The target is a protein from Pseudomonadota that contains the C-terminal domain of the GreA/GreB transcription elongation factors.

Target sequence: MSRAFVKETAESAPPPERMVDEGPNLVTPEGLAQIEAHIARIEASLKSEANVLLRETLARDLRYWEIRKSTAEVVTPPCDGTVSFGCTVTIERKGRQQTFRIVGVDEADASKGWISFRSPMAQAILGACVNDVIEENEPLGEVLIIDIKNIDT

Starting 75-residue minibinder: SFLSEEEYEELIIMIETAAPLFEMLGISVDEDQLLLMDEQQLMSFIRSVLSPKYSPEEAEAAMREFEEMLEARQQ

Predicted complex (target, then binder):
Amino acid sequence: MSRAFVKETAESAPPPERMVDEGPNLVTPEGLAQIEAHIARIEASLKSEANVLLRETLARDLRYWEIRKSTAEVVTPPCDGTVSFGCTVTIERKGRQQTFRIVGVDEADASKGWISFRSPMAQAILGACVNDVIEENEPLGEVLIIDIKNIDT
Amino acid sequence: SFLSEEEYEELIIMIETAAPLFEMLGISVDEDQLLLMDEQQLMSFIRSVLSPKYSPEEAEAAMREFEEMLEARQQ
């Protein structure tokens, strides 16, 4: 059996490249640490992974996180009373209150109430102050700013 | 840095373009949750709702159809 035959069969299509957001890469301090943890974990896995398809997936993911690290801009929220990156904010909308933290693209996590700063909700409320009413066209509509906290709670 | 109103409007167009796709697939989606997603999250969410129902080839075709509809609306 020719090794060339087996190699050609084993080297089929690589995994698709991950999409990289082209806008500013704002991150919290803990967001930068998570990017670095992803890189370290993937590098460690590559030391012991022999499966070609799995290695290609790891290499793809490593390229993604290396770009994210190189473009990361660490931001802490100002203490100026405005909805800012990294703040925890409470809003009222459609008769319901919601609390969420505005974070980087890679940090979004619905189970924690963390929303990307590039989401429609975050984009509409950034820069607002407590008691501001933001009026957008449907589907967002009217948003009232109830409370703003500059610390992670 | 200030985020553009154009980017906001593009995301709203994406959400409105996705609604017919969800309806065609018979998927009930909370629109309020879509407003909390950025572009990458929305695309990932769409893929996640397709993957249990379709083959990889069918899911990729559905994603291409969505992207074509989106591009047409962003003119």
């Amino acid at each position: 059996m020719s090794r060339a035959f087996v190699k050609e069969t084993a080297e089929s299509a690589p995994p698709p490249e991950r999409m990289v957001d082209e806008g500013p890469n704002l991150v919290t301090p803990e967001g930068l640490a998570q990017i670095e943890a992803h890189i370290a974990r993937i590098e460690a896995s590559l030391k012991s992974e022999a499966n070609v398809l799995l290695r290609e997936t790891l290499a793809r993911d490593l390229r993604y996180w290396e770009i994210r690290k190189s473009t990361a801009e660490v931001v802490t929220p100002p203490c100026d009373g405005t909805v800012s990156f990294g703040c925890t904010v409470t809003i009222e909308r459609k008769g319901r209150q919601q609390t969420f933290r505005i974070v980087g693209v890679d940090e979004a996590d619905a189970s924690k109430g963390w929303i990307s700063f590039r989401s429609p909700m975050a984009q509409a409320i950034l820069g607002a102050c407590v008691n501001d009413v933001i009026e957008e066209n449907e589907p967002l509509g009217e948003v009232l700013i109830i409370d703003i906290k500059n610390i992670d709670t | 840095s200030f985020l553009s109103e154009e980017e906001y409007e593009e995301l709203i167009i994406m959400i409105e373009t996705a609604a017919p796709l969800f309806e065609m697939l018979g998927i009930s989606v909370d629109e309020d949750q879509l407003l909390l997603m950025d572009e990458q999250q929305l695309m990932s969410f769409i893929r996640s709702v397709l993957s249990p129902k379709y083959s990889p080839e069918e899911a990729e075709a559905a994603m291409r159809e969505f992207e074509e509809m989106l591009e047409a609306r962003q003119q």

The site centres on a target helix bearing P120, M121, Q123 and A124. Around it lie strands carrying R93, F100, I115 and S116, and loops carrying M19 to D21, K94, R118 and E136 to L140. All structures and binding outcomes here come from computation, not measurement. Each candidate makes substitutions in the template, the best binder so far.

## Candidate 1

I15->F and M37->F replace residues that graze target P120. L35->Q replaces a helix 2 leucine lying against target P139 and L140, its backbone hydrogen-bonded to M121. Under this variant, predicted interaction is strongly disfavoured. No reliable pose emerges; a polar amide in that hydrophobic patch is one plausible cause.

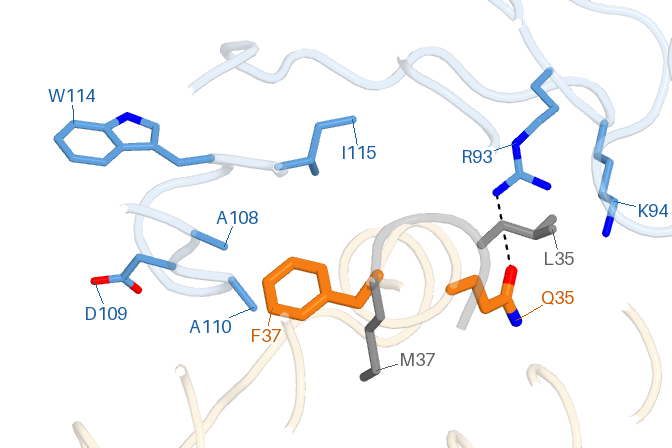
M37->F and L35->Q near target R93, K94 and I115, with old side chains gray, new ones orange and target residues blue. Here and below, any dashes link polar atoms that lie close in one sampled model; the text follows the consensus of the predictions, so the two can differ.

## Candidate 2

L11->H changes a helix 1 contact with target S119 and P120, and Q40->L a helix 3 contact with target D21. The pair seems to enhance predicted affinity and becomes the template. H11 keeps P120, L40 adds target M19, and binder Y8 gains hydrogen bonds to the target backbone at N137 and E138. Either substitution could be responsible.

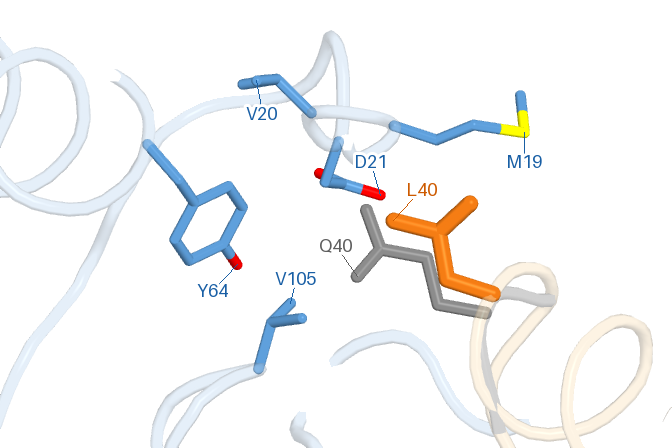
Q40->L beside target M19, V20 and D21.

## Candidate 3

Y8->I removes the ring lying on target P120, N137 and L140; M37->N and L40->I alter residues near target S119 and M19, respectively. Engineered into the template, they greatly loosen modelled binding. The pose becomes uncertain, perhaps because isoleucine lacks tyrosine's reach and hydroxyl.

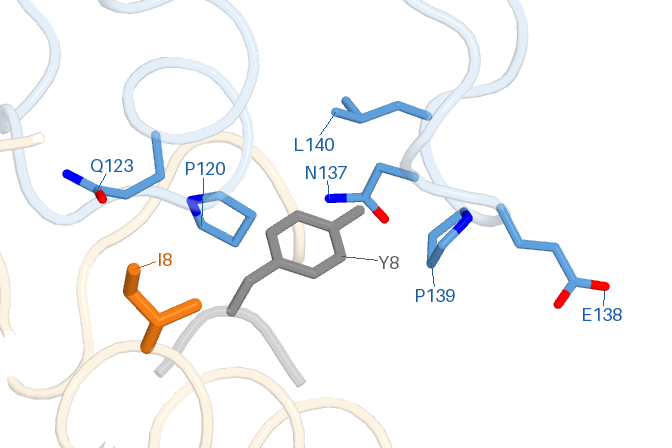
Y8->I with target P120, N137 and L140.

## Candidate 4

D38->I replaces a loop aspartate hydrogen-bonded to target S116 beside R118, while L40->F enlarges the contact with target M19 and D21. These binder substitutions sharply weaken predicted binding. F40 keeps its partners, but I38 cannot make the hydrogen bond, a likely cost, and binder Y8 loses its own.

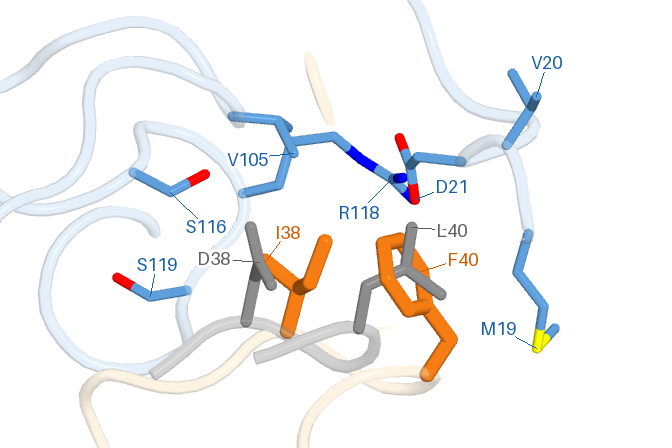
D38->I and L40->F with target M19, D21, S116 and R118.

## Candidate 5

S1->N changes a terminus that brushes target Q123. H11->F and I12->P change residues resting on target P120, with I12 also reaching P139. Under this variant, computed interaction is disfavoured. F11 holds its contact, but P12 loses both and probably distorts helix 1, since binder Y8 also leaves P120.

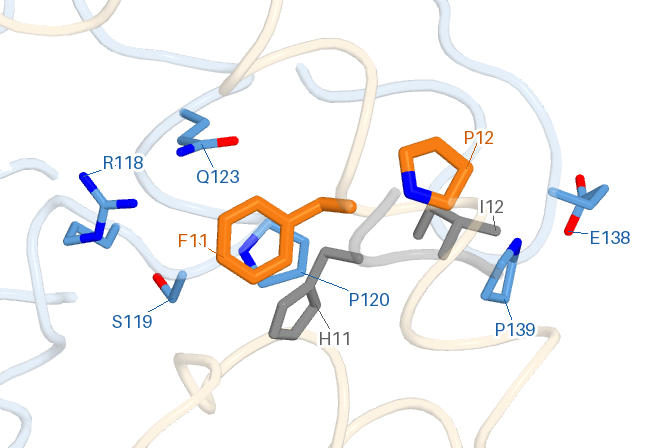
H11->F and I12->P near target P120 and P139.

## Candidate 6

F2->Y adds a hydroxyl to a ring touching target L26, S4->T lies off the interface, and H11->L restores leucine over target P120. The set seems to leave predicted affinity intact, and the template stays. Y2 gains target F117 and backbone hydrogen bonds with R118 and Q123, perhaps offset by binder Y8 losing its bonds.

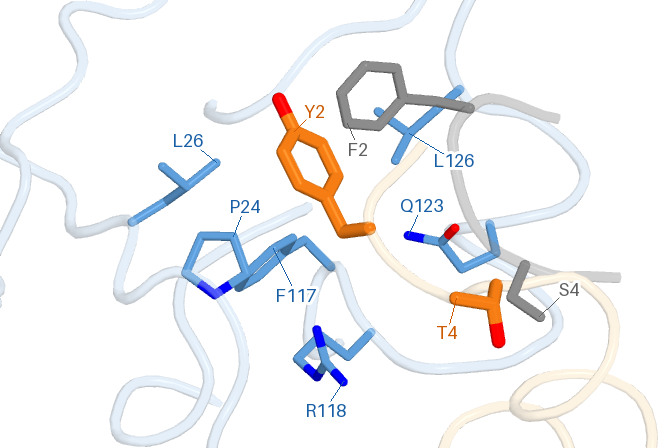
F2->Y and S4->T near target L26, F117 and Q123, the old binder overlaid on the new pose.

## Candidate 7

L35->K and L36->Q replace helix 2 leucines, the first against target P120, P139 and L140, the second against F100, I115 and M121. Engineered into the template, they severely loosen predicted binding. No dependable pose remains, presumably because burying a charge and an amide on this greasy surface is costly.

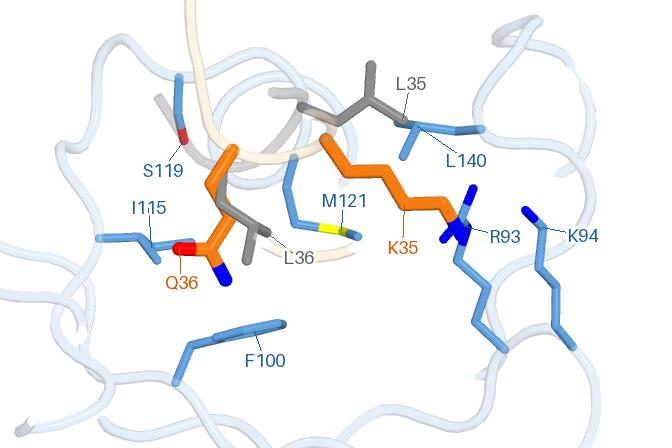
L35->K and L36->Q near target F100, I115, M121 and L140, the variant overlaid on the earlier pose.

## Candidate 8

Y8->Q removes the ring between target P120 and L140, and E31->I replaces a glutamate skimming target P139. Together they weaken modelled binding. I31 settles on P139, but Q8 touches only target Q123, so the lost tyrosine contacts probably outweigh that gain.

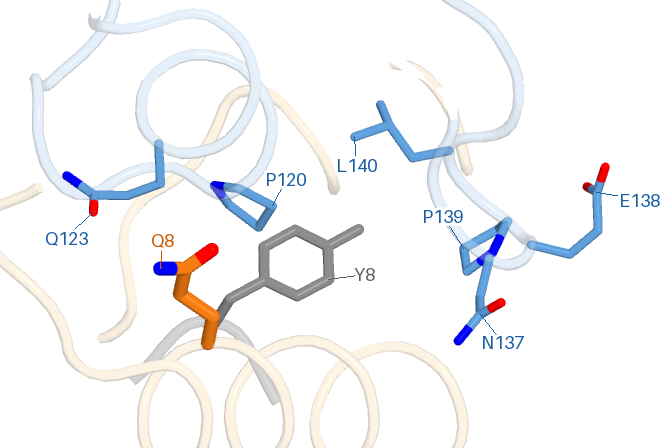
Y8->Q with target P120, Q123 and L140.

## Candidate 9

H11->N changes the residue over target P120, E31->I returns beside target P139, and K53->H lies off the interface. Under this variant, predicted interaction is essentially unaffected, so nothing is kept. N11 hydrogen-bonds to the backbone of target R118, and I31 again meets P139. Its tolerance here points to Y8->Q as the previous candidate's problem.

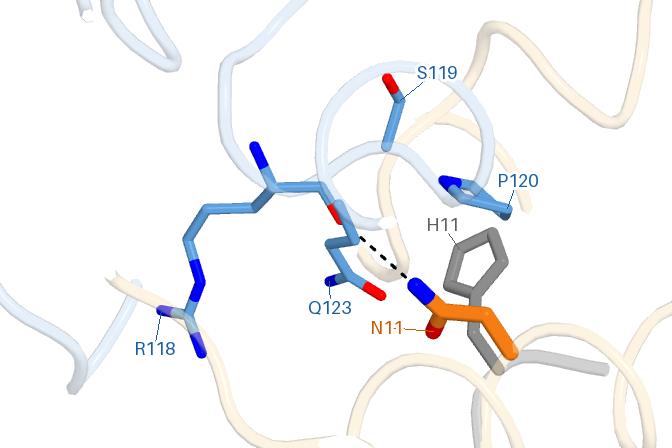
H11->N beside target R118 and P120.

## Candidate 10

Y8->F deletes the hydroxyl from the residue bonded to the target backbone at N137 and E138; T17->D changes a residue with no lasting target contact. The pair seems to diminish computed affinity. F8 still packs well but makes neither bond, suggesting that the hydroxyl matters, although D17 could affect the helix.

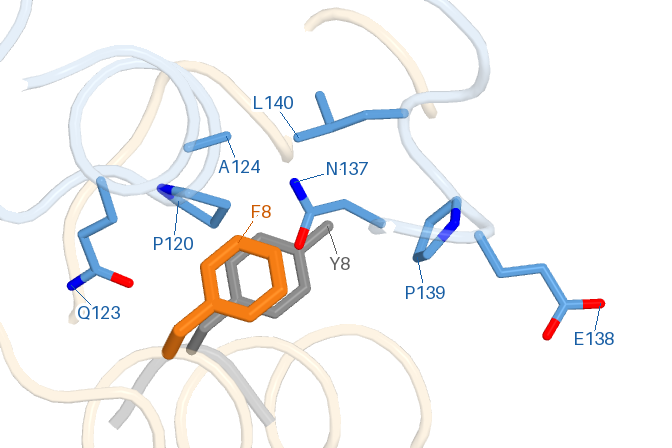
Y8->F with target P120, N137, E138 and L140.

## Candidate 11

F2->Y returns at target L26, now with P20->E, a helix 1 position away from the target. Engineered into the template, they tighten predicted binding and are carried forward. Y2 adds target F117 and a backbone bond with Q123, while binder Y8 trades its hydrogen bonds for contact with target E136. Since F2->Y brought no net gain in candidate 6, removing a helix-straining proline may contribute.

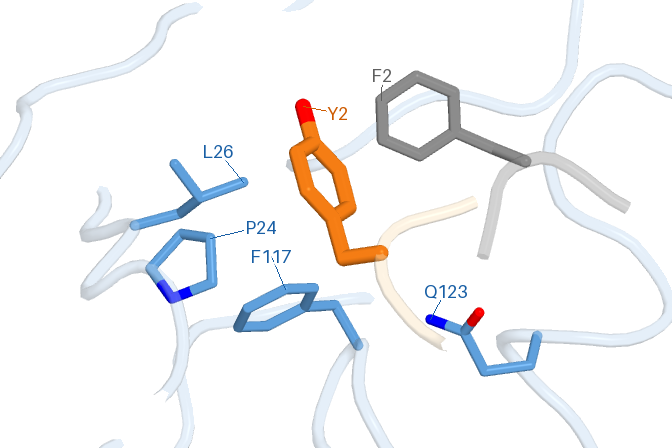
F2->Y near target L26, F117 and Q123, the old binder overlaid on the new pose.

## Candidate 12

S1->A and D38->N alter residues hydrogen-bonded to target Q123 and S116, respectively. These binder substitutions weaken predicted binding. Both bonds disappear. N38 still fits beside target R118 but lacks the negative charge that probably suits that arginine; the two losses cannot be separated.

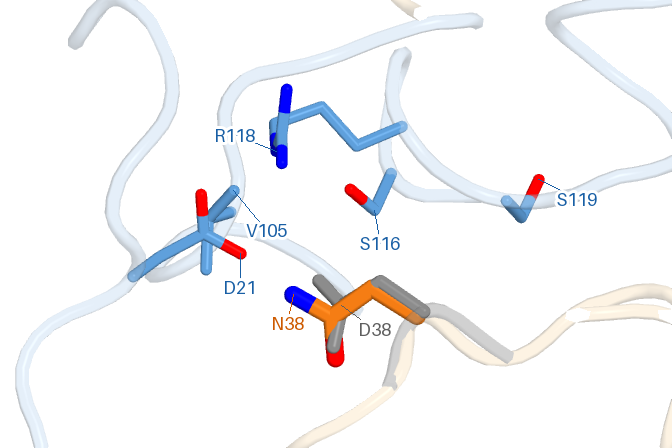
D38->N beside target S116 and R118.

## Candidate 13

H11->S and I15->V shrink two side chains on target P120, while Q41->E adds charge at the fringe, near target A108 and S116. Under this variant, modelled interaction is favoured, and it becomes the template. V15 draws back from P120, binder L35 gains it, and binder Y8 adds target L140 and a backbone bond with Q123. The helices may seat better, though no single substitution can be credited.

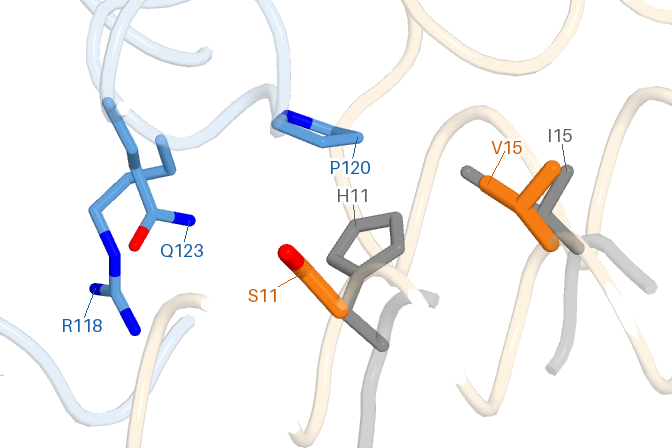
H11->S and I15->V near target P120 and Q123.

## Candidate 14

A19->V in helix 1 and K53->H in helix 3 change residues that make no stable target contact. They seem to leave predicted affinity intact and are not kept. Neither new side chain engages the target.

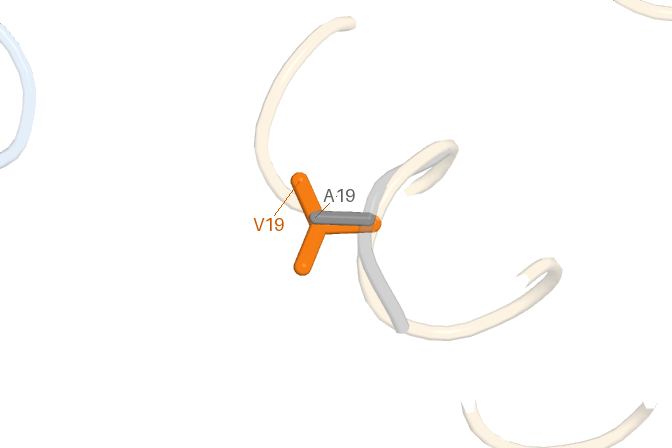
A19->V, with no target residue near enough to draw.

## Candidate 15

E9->R reverses a charge off the interface, S11->L enlarges the contact with target P120, and L40->A trims the one with target M19 and D21. Engineered into the template, they preserve computed binding without displacing it. L11 adds target S119 and A40 loses its contacts, so leucine 40 looks dispensable, unless gains near the binder's N-terminus compensate.

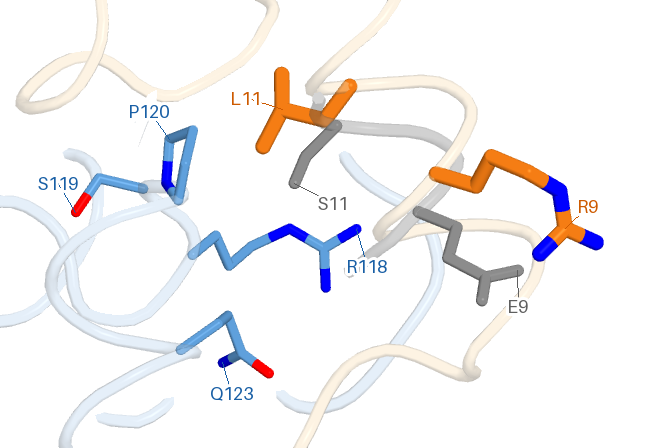
S11->L and E9->R near target S119 and P120.

## Candidate 16

S11->H restores histidine over target P120, and D32->N neutralises a helix 2 aspartate salt-bridged to target R93 and K94. The pair drastically weakens predicted binding. The salt bridges vanish and the pose shifts, bringing binder E5 near the like-charged target E138. Earlier templates accommodated H11, so the lost charge is the likelier cause.

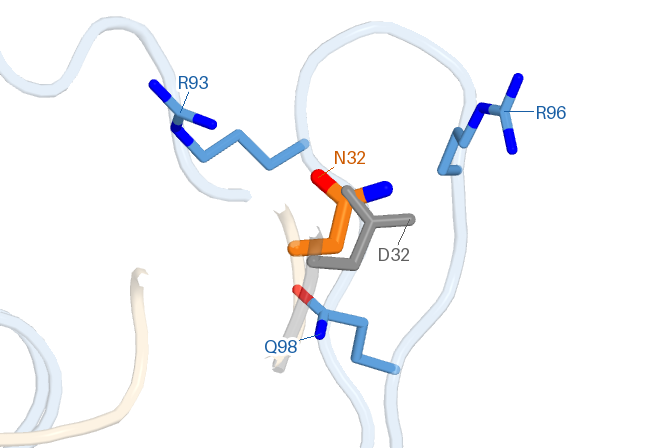
D32->N near target R93, R96 and Q98, the old binder overlaid on the new pose.

## Candidate 17

D32->Y replaces the same salt-bridging aspartate, L35->I reshapes the contact with target P139 and L140, and D38->S shortens the partner of target S116. Under this variant, predicted interaction is disfavoured. I35 keeps its contacts, but S38 loses the hydrogen bond. Y32 lies against target R93 and M121 and bonds to Q98, perhaps partly making up for the salt bridges.

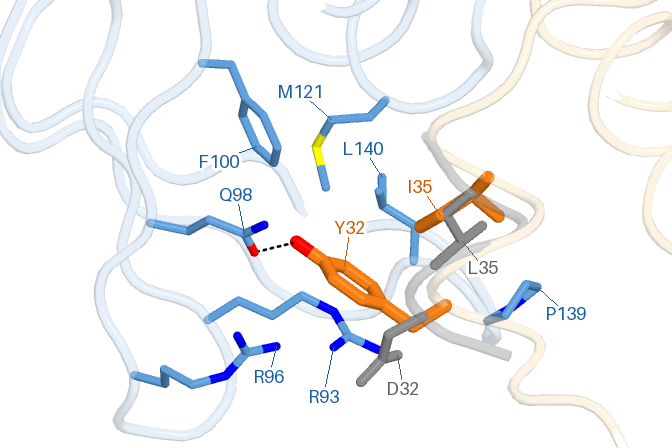
L35->I and D32->Y with target R93, Q98, M121 and L140.

## Candidate 18

S11->L, over target P120, now comes with E23->G, away from the interface. They seem to leave modelled affinity intact, and the template stands. L11 again reaches target S119 while binder Y8 loses target L140, apparently an even exchange.

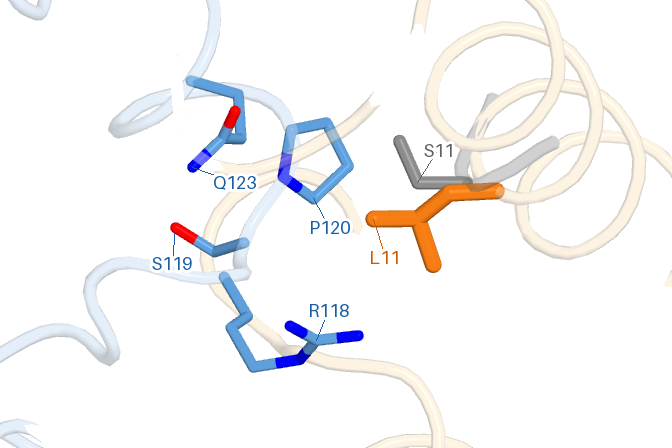
S11->L beside target S119 and P120.

## Candidate 19

S11->L at target P120 is joined by E16->I, which touches target P139, and the non-contacting A19->V. Engineered into the template, they preserve predicted binding and are not adopted. L11 adds target S119, and I16 simply keeps P139, suggesting that this contact needs no charge.

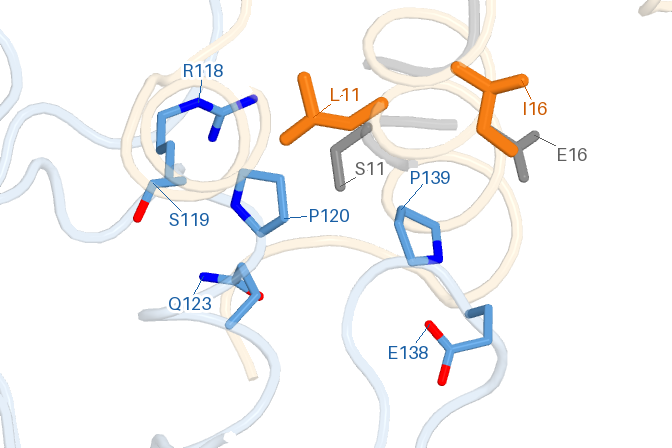
S11->L and E16->I near target S119, P120 and P139.

## What the target wants

The best design is candidate 13, which carries F2->Y, L11->S, I15->V, P20->E, Q40->L and Q41->E. It is predicted to bind far better than the start, with a confidently modelled interface.

Final sequence: SYLSEEEYEESIIMVETAAELFEMLGISVDEDQLLLMDELELMSFIRSVLSPKYSPEEAEAAMREFEEMLEARQQ

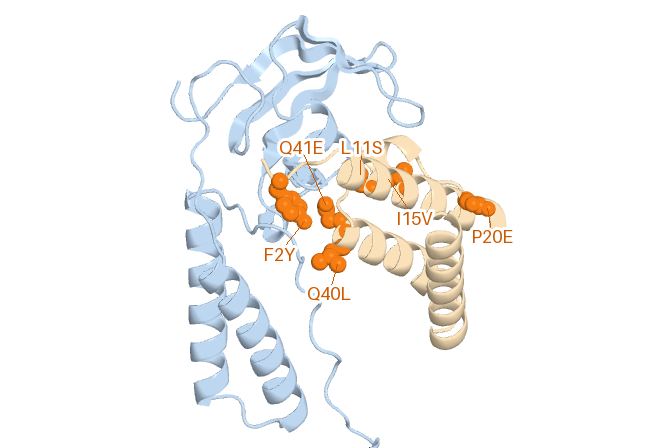
The final complex, target pale blue and binder pale orange, with side chains changed from the start as orange spheres.

The predictions favour a hydrophobic centre. Binder L35 and L36 cover target F100, I115, M121, P139 and L140, while binder Y8 and I12 lie over target P120 and the neighbouring loop. Tyrosine is preferred at position 8, although its hydrogen-bonding partners vary between templates.

Around that centre, they favour aspartate at binder position 32, facing target R93 and K94, and at 38, facing target S116 and R118; binder E7 also pairs with R118. Positions 11, 16, 31 and 40 are more forgiving, and helix 1 may benefit from losing P20.

The changes to avoid are polar residues at 35 and 36, proline at 12, and loss of Y8 or either aspartate. Each was tested alongside other substitutions, so these preferences remain inferences.